How does an antibody grip a surface crowded with negative charge? The target is a PadR N-terminal domain-containing transcription regulator, and the site is a largely helical patch where glutamates and aspartates lie among leucines and threonines. Burying a carboxylate costs it water, which a binder must repay with suitable partners.

Target: MATSTQMLKGILDGCLLAVIARGETYGYEMIEKLEQYGFHMISEGSIYPVLMRMQKDGLVTTVTKASPSGPKRKYYSITELGTERLEDFEEKWNDLSKAVNTLFHKQ

Starting antibody Fv: VH: EVQLVESGGGLVQPGGSLRLSCAASGFTSNRPWMHWVRQAPGKGLEWVASIKPRLGLISYADSVKGRFTISADTSKNTAYLQMNSLRAEDTAVYYCARSEFVREYIGGKLKRVLKPYWGQGTLVTVSS VL: DIQMTQSPSSLSASVGDRVTITCRASQSIFIELAWYQQKPGKAPKLLIYSASSLQSGVPSRFSGSRSGTDFTLTISSLQPEDFATYYCQQYFILTWTFGQGTKVEIK

Backbone model:
Amino acid sequence: MATSTQMLKGILDGCLLAVIARGETYGYEMIEKLEQYGFHMISEGSIYPVLMRMQKDGLVTTVTKASPSGPKRKYYSITELGTERLEDFEEKWNDLSKAVNTLFHKQ
Amino acid sequence: EVQLVESGGGLVQPGGSLRLSCAASGFTSNRPWMHWVRQAPGKGLEWVASIKPRLGLISYADSVKGRFTISADTSKNTAYLQMNSLRAEDTAVYYCARSEFVREYIGGKLKRVLKPYWGQGTLVTVSS
Amino acid sequence: DIQMTQSPSSLSASVGDRVTITCRASQSIFIELAWYQQKPGKAPKLLIYSASSLQSGVPSRFSGSRSGTDFTLTISSLQPEDFATYYCQQYFILTWTFGQGTKVEIK
Repeated sequence: MATSTQMLKGILDGCLLAVIARGETYGYEMIEKLEQYGFHMISEGSIYPVLMRMQKDGLVTTVTKASPSGPKRKYYSITELGTERLEDFEEKWNDLSKAVNTLFHKQ
Repeated sequence: EVQLVESGGGLVQPGGSLRLSCAASGFTSNRPWMHWVRQAPGKGLEWVASIKPRLGLISYADSVKGRFTISADTSKNTAYLQMNSLRAEDTAVYYCARSEFVREYIGGKLKRVLKPYWGQGTLVTVSS
Repeated sequence: DIQMTQSPSSLSASVGDRVTITCRASQSIFIELAWYQQKPGKAPKLLIYSASSLQSGVPSRFSGSRSGTDFTLTISSLQPEDFATYYCQQYFILTWTFGQGTKVEIK
């Protein structure tokens, strides 16, 4: 439990950037999209600090407007800097996952 | 030395088509943002289109949506702008631009920042 | 879209004057702001990127600064070769936008 939560915290910003890069979206919708990919134990309380940090760092931008489900929401879009951060994350993740998988096959 | 070279400009009749090319060389990254920007005679700068090929992100100015198509061939480090249904108001110098990470010493630390690079432009004239 | 409001649209100045040109972004663009100089018949020349980083080969009399969404280009002591049109540009999001330009003329 703690190990899974710690691992998620280490990759959550990359995962959120990936979801945002696929199209403009808002917090609750991001959670739904991540759950469709098999992520669990994600809440608005866990993503909003990350979203705020990413906005402060210039990785995402926001606009408030009506949503398909009715109420106004803060929509997030990826920036050029955000796309560079996302691509760097994907490269680093590919390298890490390859190294870990190689270690597991060392038998 | 980094370089962006536009080509394919020329004279075309209204309703006609042109394809512009932008060849990039000397850049260290293979993860480009490529952009087209135009400037009509005596006017300011107007963004036209952008592409991030690796992520499949594309955007167009409202003035060209449905008529222009941006594309890229990453193996050739080349971006393209297919311009169809051309109008007199599309007459402009068309510049290719690219956003690239560069490393800079800021506050004693080596940081990666985005920097825009520009070509010299190619003229498109739409006239009957 | 992000609007870039540049002012003034033109100014007259003498050699040696301090010149200040401003741009205001309609929303946060982080530091992703560039300043260009353009002379008739020439491509725009990059002066400043990342709001305050001086492009190689550009004289140190040019400087850029940021306060929130307000950006400033300063020429500390105007030279004869500085009479040109200046543009600001945000490159924070995919839909690039430019200021309307500032023509700097000799008094």

All structures and binding effects here come from computation, not experiment. Numbering runs sequentially along each chain, not by an antibody scheme. Each step is compared with the incumbent, the best design so far.

Step 1. What follows from heavy-chain F to Y at position 101, with light-chain F to W at 30 and F to L at 92?

Prediction: Binding is diminished. Heavy-chain F101 originally rests on target L81 and E84, light-chain F30 on target D57, G58 and L81, and light-chain F92 on target G58, T61 and T79. These rings may suit the shallow surface, but the variant cannot be placed reliably, so its contacts are unknown.

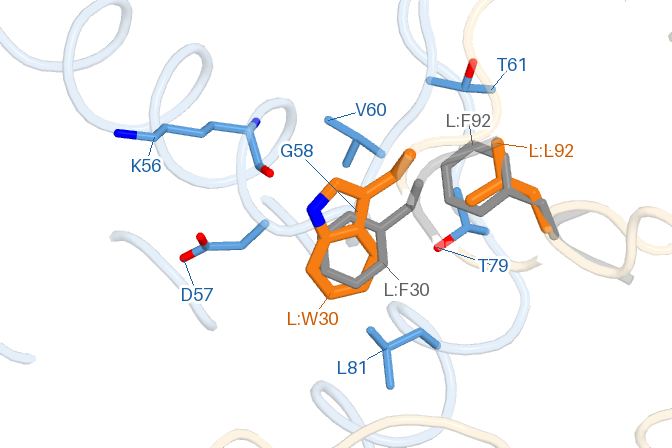
Light-chain F to L at 92 and F to W at 30 near target G58, T61 and L81, with old side chains gray, new ones orange and target residues blue. Here and below, any dashes link polar atoms that lie close in one sampled model; the discussion ignores those that don't recur across predictions.

Step 2. How about heavy-chain L to I at position 55 and light-chain F to K at 30?

Prediction: The pair is computed to be unfavorable. Heavy-chain L55 nestles against target T83, L86 and E87. Isoleucine branches earlier and lysine replaces a flat ring with a flexible charge, so either might disturb packing; no dependable structure settles which.

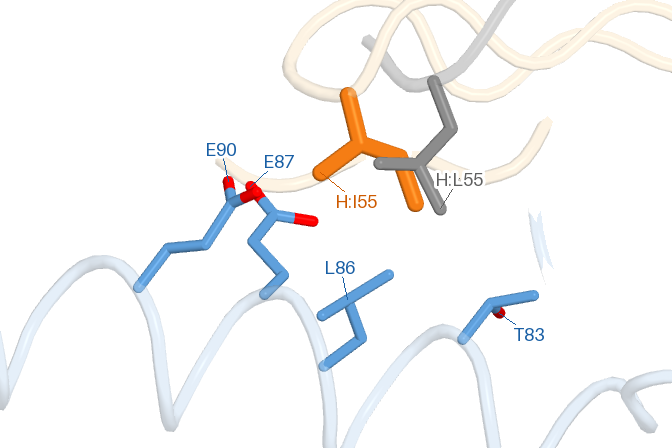
Heavy-chain L to I at 55 beside target T83, L86 and E87.

Step 3. What about heavy-chain L to K at position 110 and light-chain I to T at 93?

Prediction: Binding gets a boost, and this becomes the incumbent. Neither residue at heavy-chain 110 holds a lasting contact. Light-chain I93 grazes target T61, T79 and E80, and threonine only E80. Contacts do not explain the gain, though added positive charge may suit the acidic site.

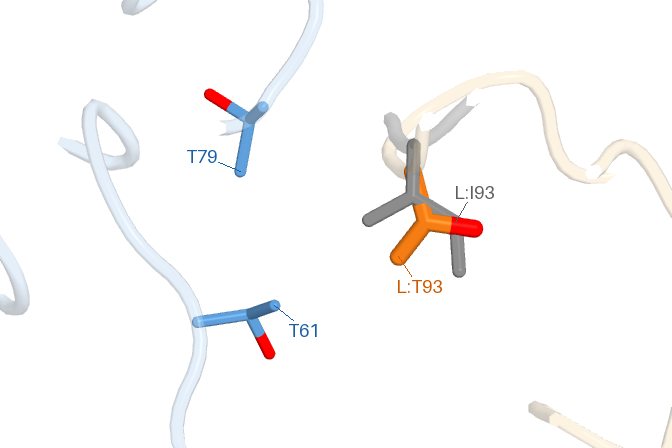
Light-chain I to T at 93 near target T61 and T79.

Step 4. What comes of heavy-chain R to A at position 31 and H to V at 35, plus light-chain L to I at 94?

Prediction: Binding falls sharply. In the incumbent, heavy-chain R31 forms a salt bridge with target E91, heavy-chain H35 hydrogen-bonds to target E80, and light-chain L94 lies against target T79 and E80. Alanine and valine cannot supply those polar bonds, a plausible cost, though the new arrangement is uncertain.

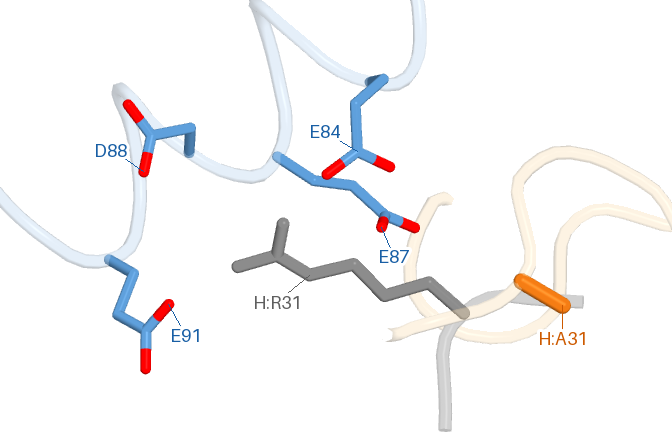
Heavy-chain R to A at 31 near target E87, D88 and E91.

Step 5. And heavy-chain R to Q at position 31 with light-chain L to N at 94?

Prediction: Binding is essentially unchanged, and the incumbent stays. Heavy-chain Q31 gives up the bridge to target E91 and just brushes E87, while light-chain N94 only skims target E80. Heavy-chain R54 also loses its bridge to target E87. These contacts appear dispensable here, perhaps because exposed charges are well served by water.

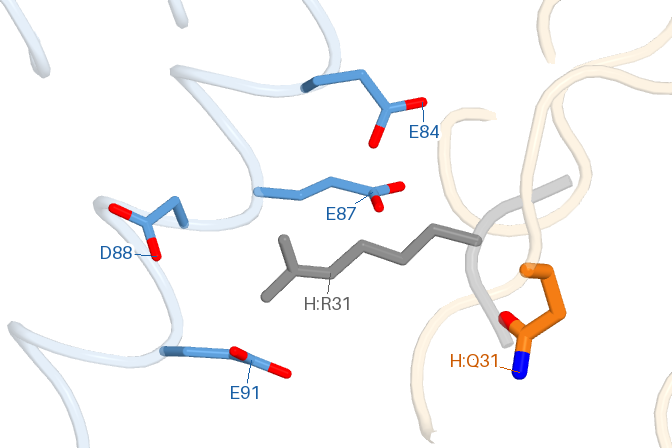
Heavy-chain R to Q at 31 near target E87 and E91.

Step 6. How does heavy-chain L to R at position 55 fare with light-chain Q to H at 27?

Prediction: The combination is strongly unfavorable. Light-chain Q27 has little contact to lose, only a light touch on target T61. Arginine may fit poorly where heavy-chain L55 meets target L86, but without a trustworthy structure this remains a guess.

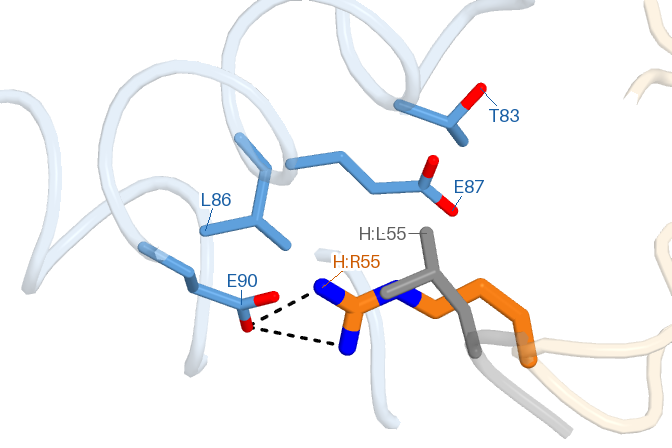
Heavy-chain L to R at 55 beside target L86, E87 and E90.

Step 7. What happens with heavy-chain L to I at position 55 and L to V at 57?

Prediction: These substitutions diminish binding. Heavy-chain I55 keeps leucine's neighbors, while V57 still grazes target A21 but no longer T83. Elsewhere, heavy-chain W33 loses its hydrogen bond to target T83, and light-chain F30 and F92 leave target L81 and T61, respectively. Small shape changes may shift the whole fit.

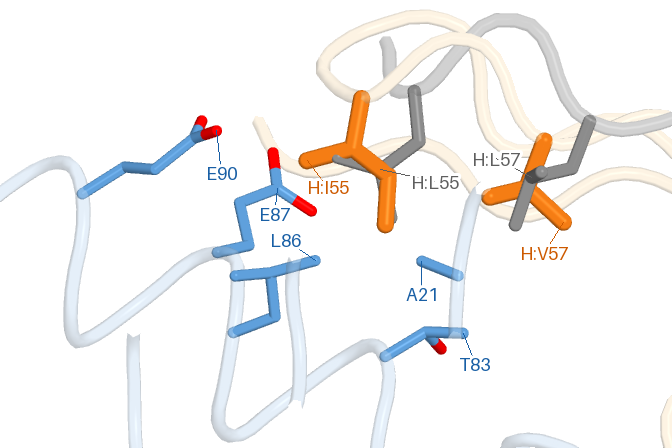
Heavy-chain L to I at 55 and L to V at 57 near target A21, T83 and L86.

Step 8. What of heavy-chain R to H at position 31 and L to G at 55?

Prediction: Binding drops steeply, and the pose is unresolved. Histidine is shorter than arginine and mostly neutral, a poorer partner for target E91. Glycine has no side chain to cover target T83, L86 and E87. Either could contribute.

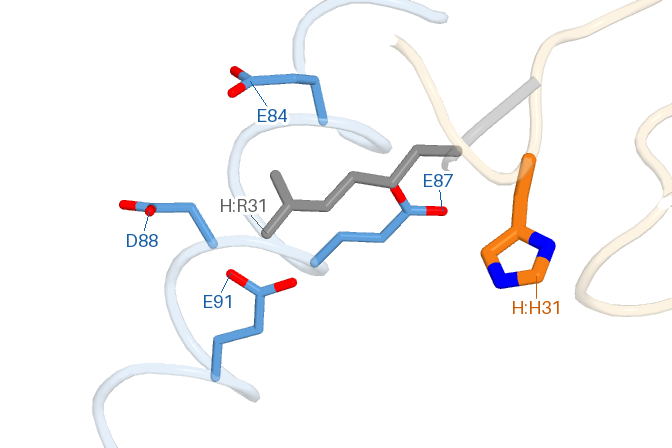
Heavy-chain R to H at 31 near target D88 and E91.

Step 9. What results from heavy-chain R to N at position 31 and L to K at 114, with light-chain Q to H at 27?

Prediction: The set is computed to be highly unfavorable. It removes the arginine paired with target E91 and puts a charge where heavy-chain L114 leans on target E80. A nearby acid evidently does not guarantee that lysine helps, although no reliable structure apportions the loss.

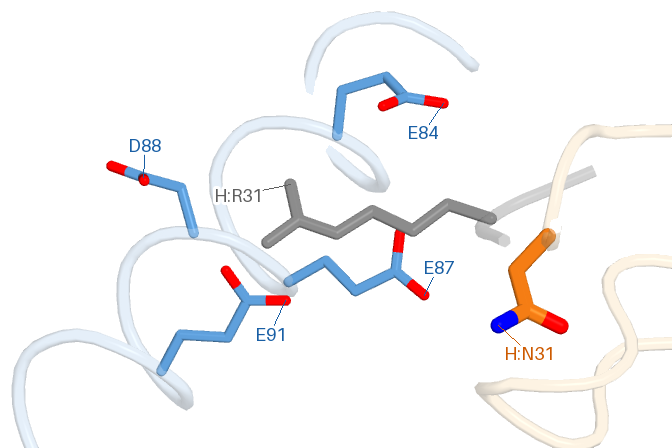
Heavy-chain R to N at 31 near target E87 and E91.

Step 10. How do heavy-chain R to K at position 31 and K to T at 52 compare?

Prediction: Binding is diminished. Heavy-chain K31 keeps the bridge to target E91 but not the packing on E87 and D88. Heavy-chain K52 lies along target T83 and pairs with E87, whereas threonine scarcely reaches T83. With the heavy-chain R54 bridge also gone, target E87 may be short of partners.

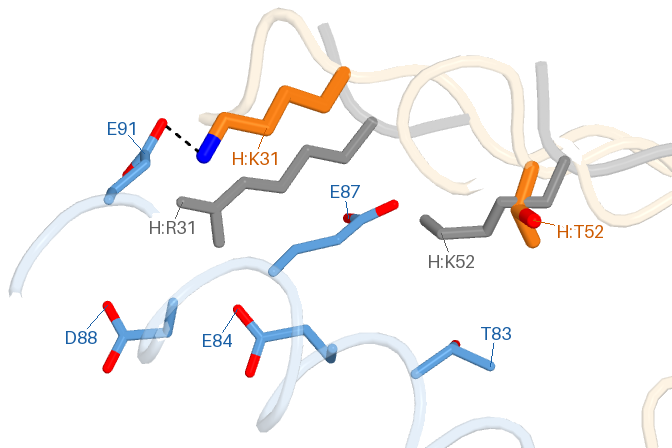
Heavy-chain R to K at 31 and K to T at 52 near target T83, E87 and E91.

Step 11. What about heavy-chain K to I at position 52 and light-chain F to L at 92?

Prediction: This pairing is unfavorable. Heavy-chain I52 still covers target T83 and E87 but cannot offset the acid's charge. Heavy-chain R54 loses its bridge there too, though W33 gains a hydrogen bond. Light-chain L92 keeps the backbone bond to target E80 but loses G58. Both charge pairing and ring coverage may matter.

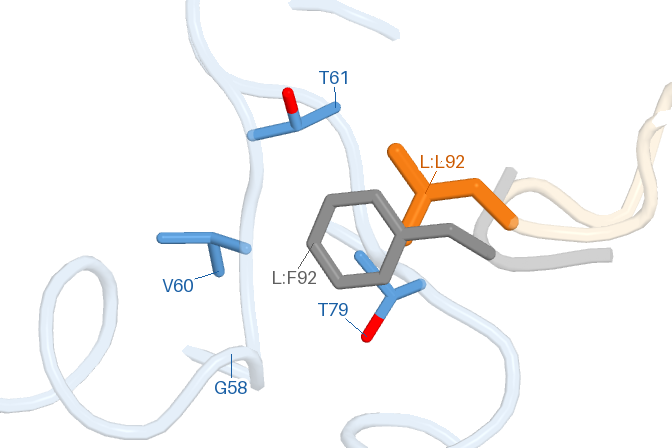
Light-chain F to L at 92 beside target G58, T61 and T79.

Step 12. What follows from heavy-chain R to N at position 31, with light-chain Q to Y at 27 and Y to F at 91?

Prediction: The net effect is about neutral, so the incumbent remains. Heavy-chain N31 trades the bridge to target E91 for a hydrogen bond to E87. Light-chain Y27 settles on target T61 and hydrogen-bonds to T62, while light-chain 91 still grazes target E80. Gains may balance losses, and asparagine alone seems unlikely to explain step 9.

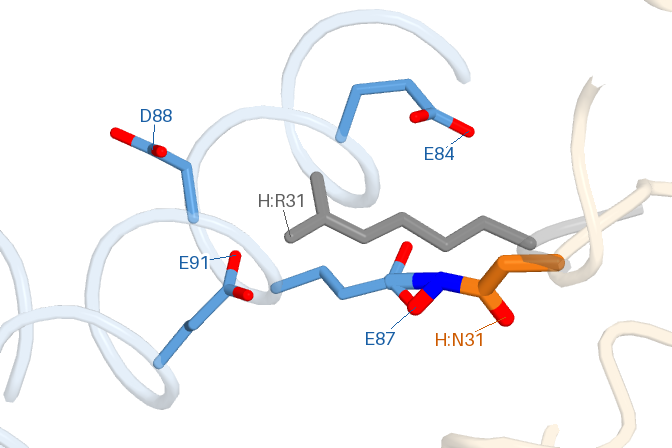
Heavy-chain R to N at 31 near target E87, D88 and E91.

Step 13. And heavy-chain I to K at position 58 with light-chain T to G at 93?

Prediction: Binding hardly moves, and neither substitution is kept. Heavy-chain 58 stays clear of the target, and light-chain 93 remains at the fringe of target E80. Extra positive charge is not automatically useful.

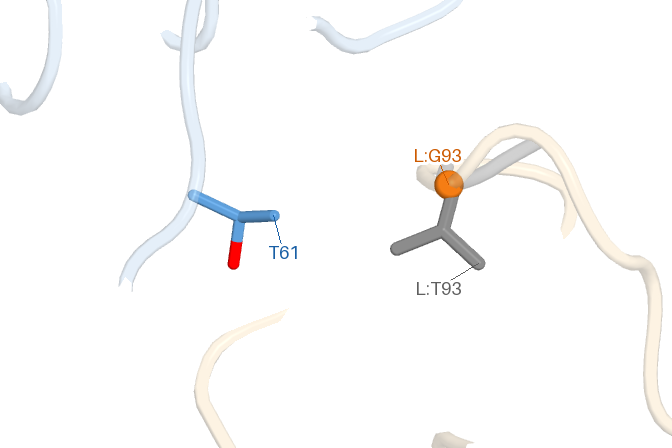
Light-chain T to G at 93 near target T61.

Step 14. What comes of heavy-chain P to A at position 116 with light-chain T to G at 93?

Prediction: Binding is greatly boosted, making this the incumbent. Neither position changes its own contacts. However, heavy-chain W33 switches its hydrogen bond from target T83 to E80, F101 packs against E80, and R103 bridges to E84. Since the glycine brought no gain in step 13, removing proline may let the heavy-chain CDR-H3 loop resettle, though that substitution is never tested alone.

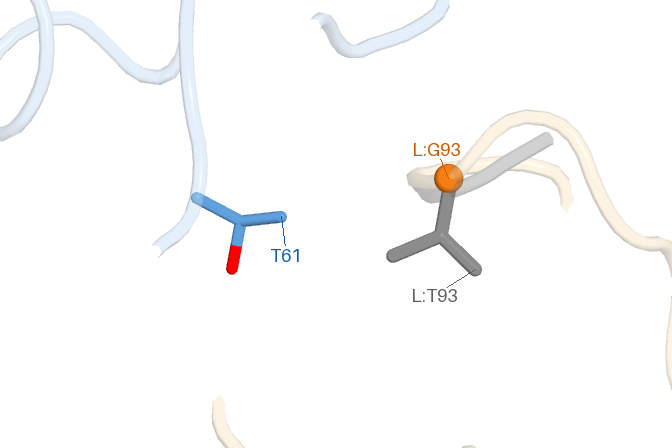
Light-chain T to G at 93, with target T61 drawn.

Step 15. How about heavy-chain R to G at position 54 and L to K at 55?

Prediction: Binding is severely diminished. Heavy-chain G54 loses arginine's contacts with target E87 and E90. Heavy-chain K55 takes over the E90 bridge but abandons target T83 and L86, and bridges to target D88 and E84 vanish elsewhere. Relocating a charge apparently cannot make up for these losses.

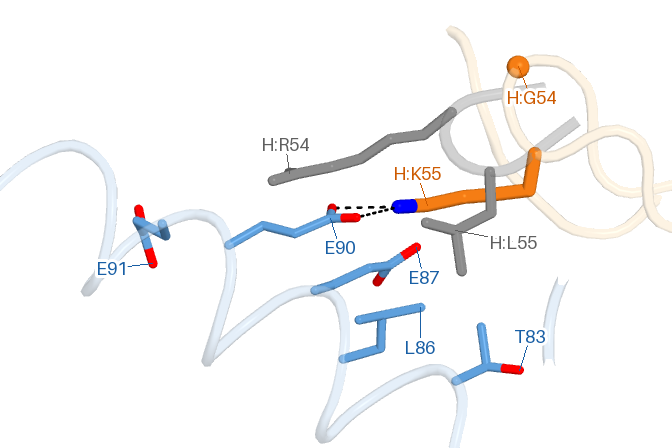
Heavy-chain R to G at 54 and L to K at 55 near target L86, E87 and E90.

Step 16. What happens with heavy-chain R to H at position 31 and light-chain G to R at 93?

Prediction: The change is very unfavorable. Heavy-chain R31 bridges target D88 and E91 in this incumbent, while histidine makes no lasting contact. Heavy-chain R54 also loses its bridge to target E90. Light-chain R93 reaches target T61, seemingly too little compensation.

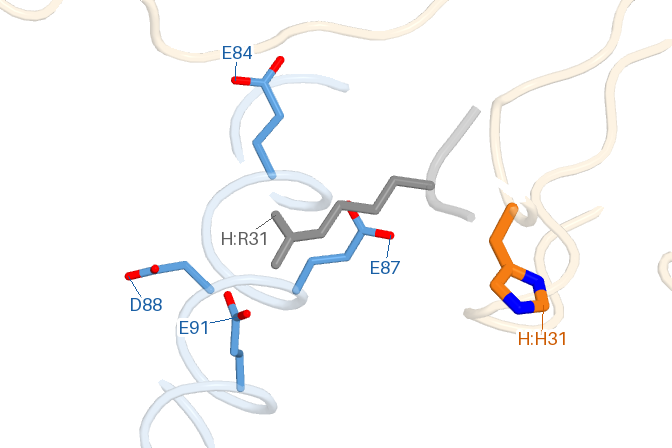
Heavy-chain R to H at 31 near target E87, D88 and E91.

Step 17. What of heavy-chain P to Y at position 32 and R to K at 103, with light-chain G to T at 93?

Prediction: The trio is computed to be favorable and becomes the incumbent. Heavy-chain 32 stays off the target, K103 pairs with target D88 where arginine paired with E84, and light-chain T93 brushes target T61 instead of E80. Heavy-chain L57 and light-chain L94 now pack against target T83, and light-chain E32 against target L81. The fit may be snugger, but no single substitution can claim the credit.

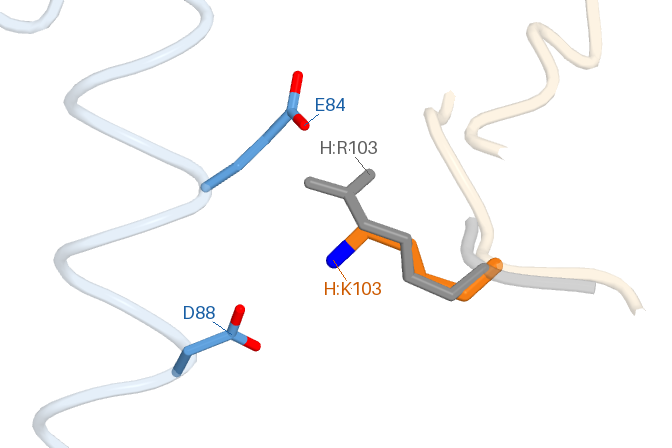
Heavy-chain R to K at 103 near target E84 and D88.

This design is the best overall, predicted to bind far better than the start, with a confidently modelled interface. It carries heavy-chain Y32, K103, K110 and A116, and light-chain T93.

Final sequence: VH: EVQLVESGGGLVQPGGSLRLSCAASGFTSNRYWMHWVRQAPGKGLEWVASIKPRLGLISYADSVKGRFTISADTSKNTAYLQMNSLRAEDTAVYYCARSEFVKEYIGGKKKRVLKAYWGQGTLVTVSS VL: DIQMTQSPSSLSASVGDRVTITCRASQSIFIELAWYQQKPGKAPKLLIYSASSLQSGVPSRFSGSRSGTDFTLTISSLQPEDFATYYCQQYFTLTWTFGQGTKVEIK

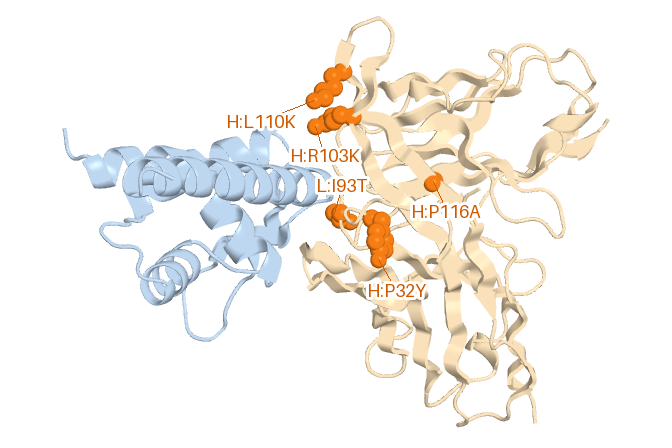
The final complex, with the target pale blue, the binder pale orange and side chains that differ from the start as orange spheres.

The predictions favor long, positive side chains along the target's acidic helix: heavy-chain R31 facing D88 and E91, K52 and R54 facing E87, R54 also reaching E90, K103 facing D88, and R112 facing E84. Heavy-chain W33 supplies a hydrogen bond to target E80. They also favor leucine at heavy-chain 55 against target T83 and L86, and phenylalanines at light-chain 30 and 92 around target G58. Just outside the contacts, replacing heavy-chain prolines 32 and 116 accompanies predicted gains.

With the caution that substitutions always come in groups, the predictions argue against replacing heavy-chain L55, uncharged residues at heavy-chain 52, and exchanging those light-chain rings. Heavy-chain 31 tolerates glutamine or asparagine in some combinations, whereas variants with alanine or histidine there fare poorly. Positive charge looks most useful where it reaches an acid without displacing nonpolar packing.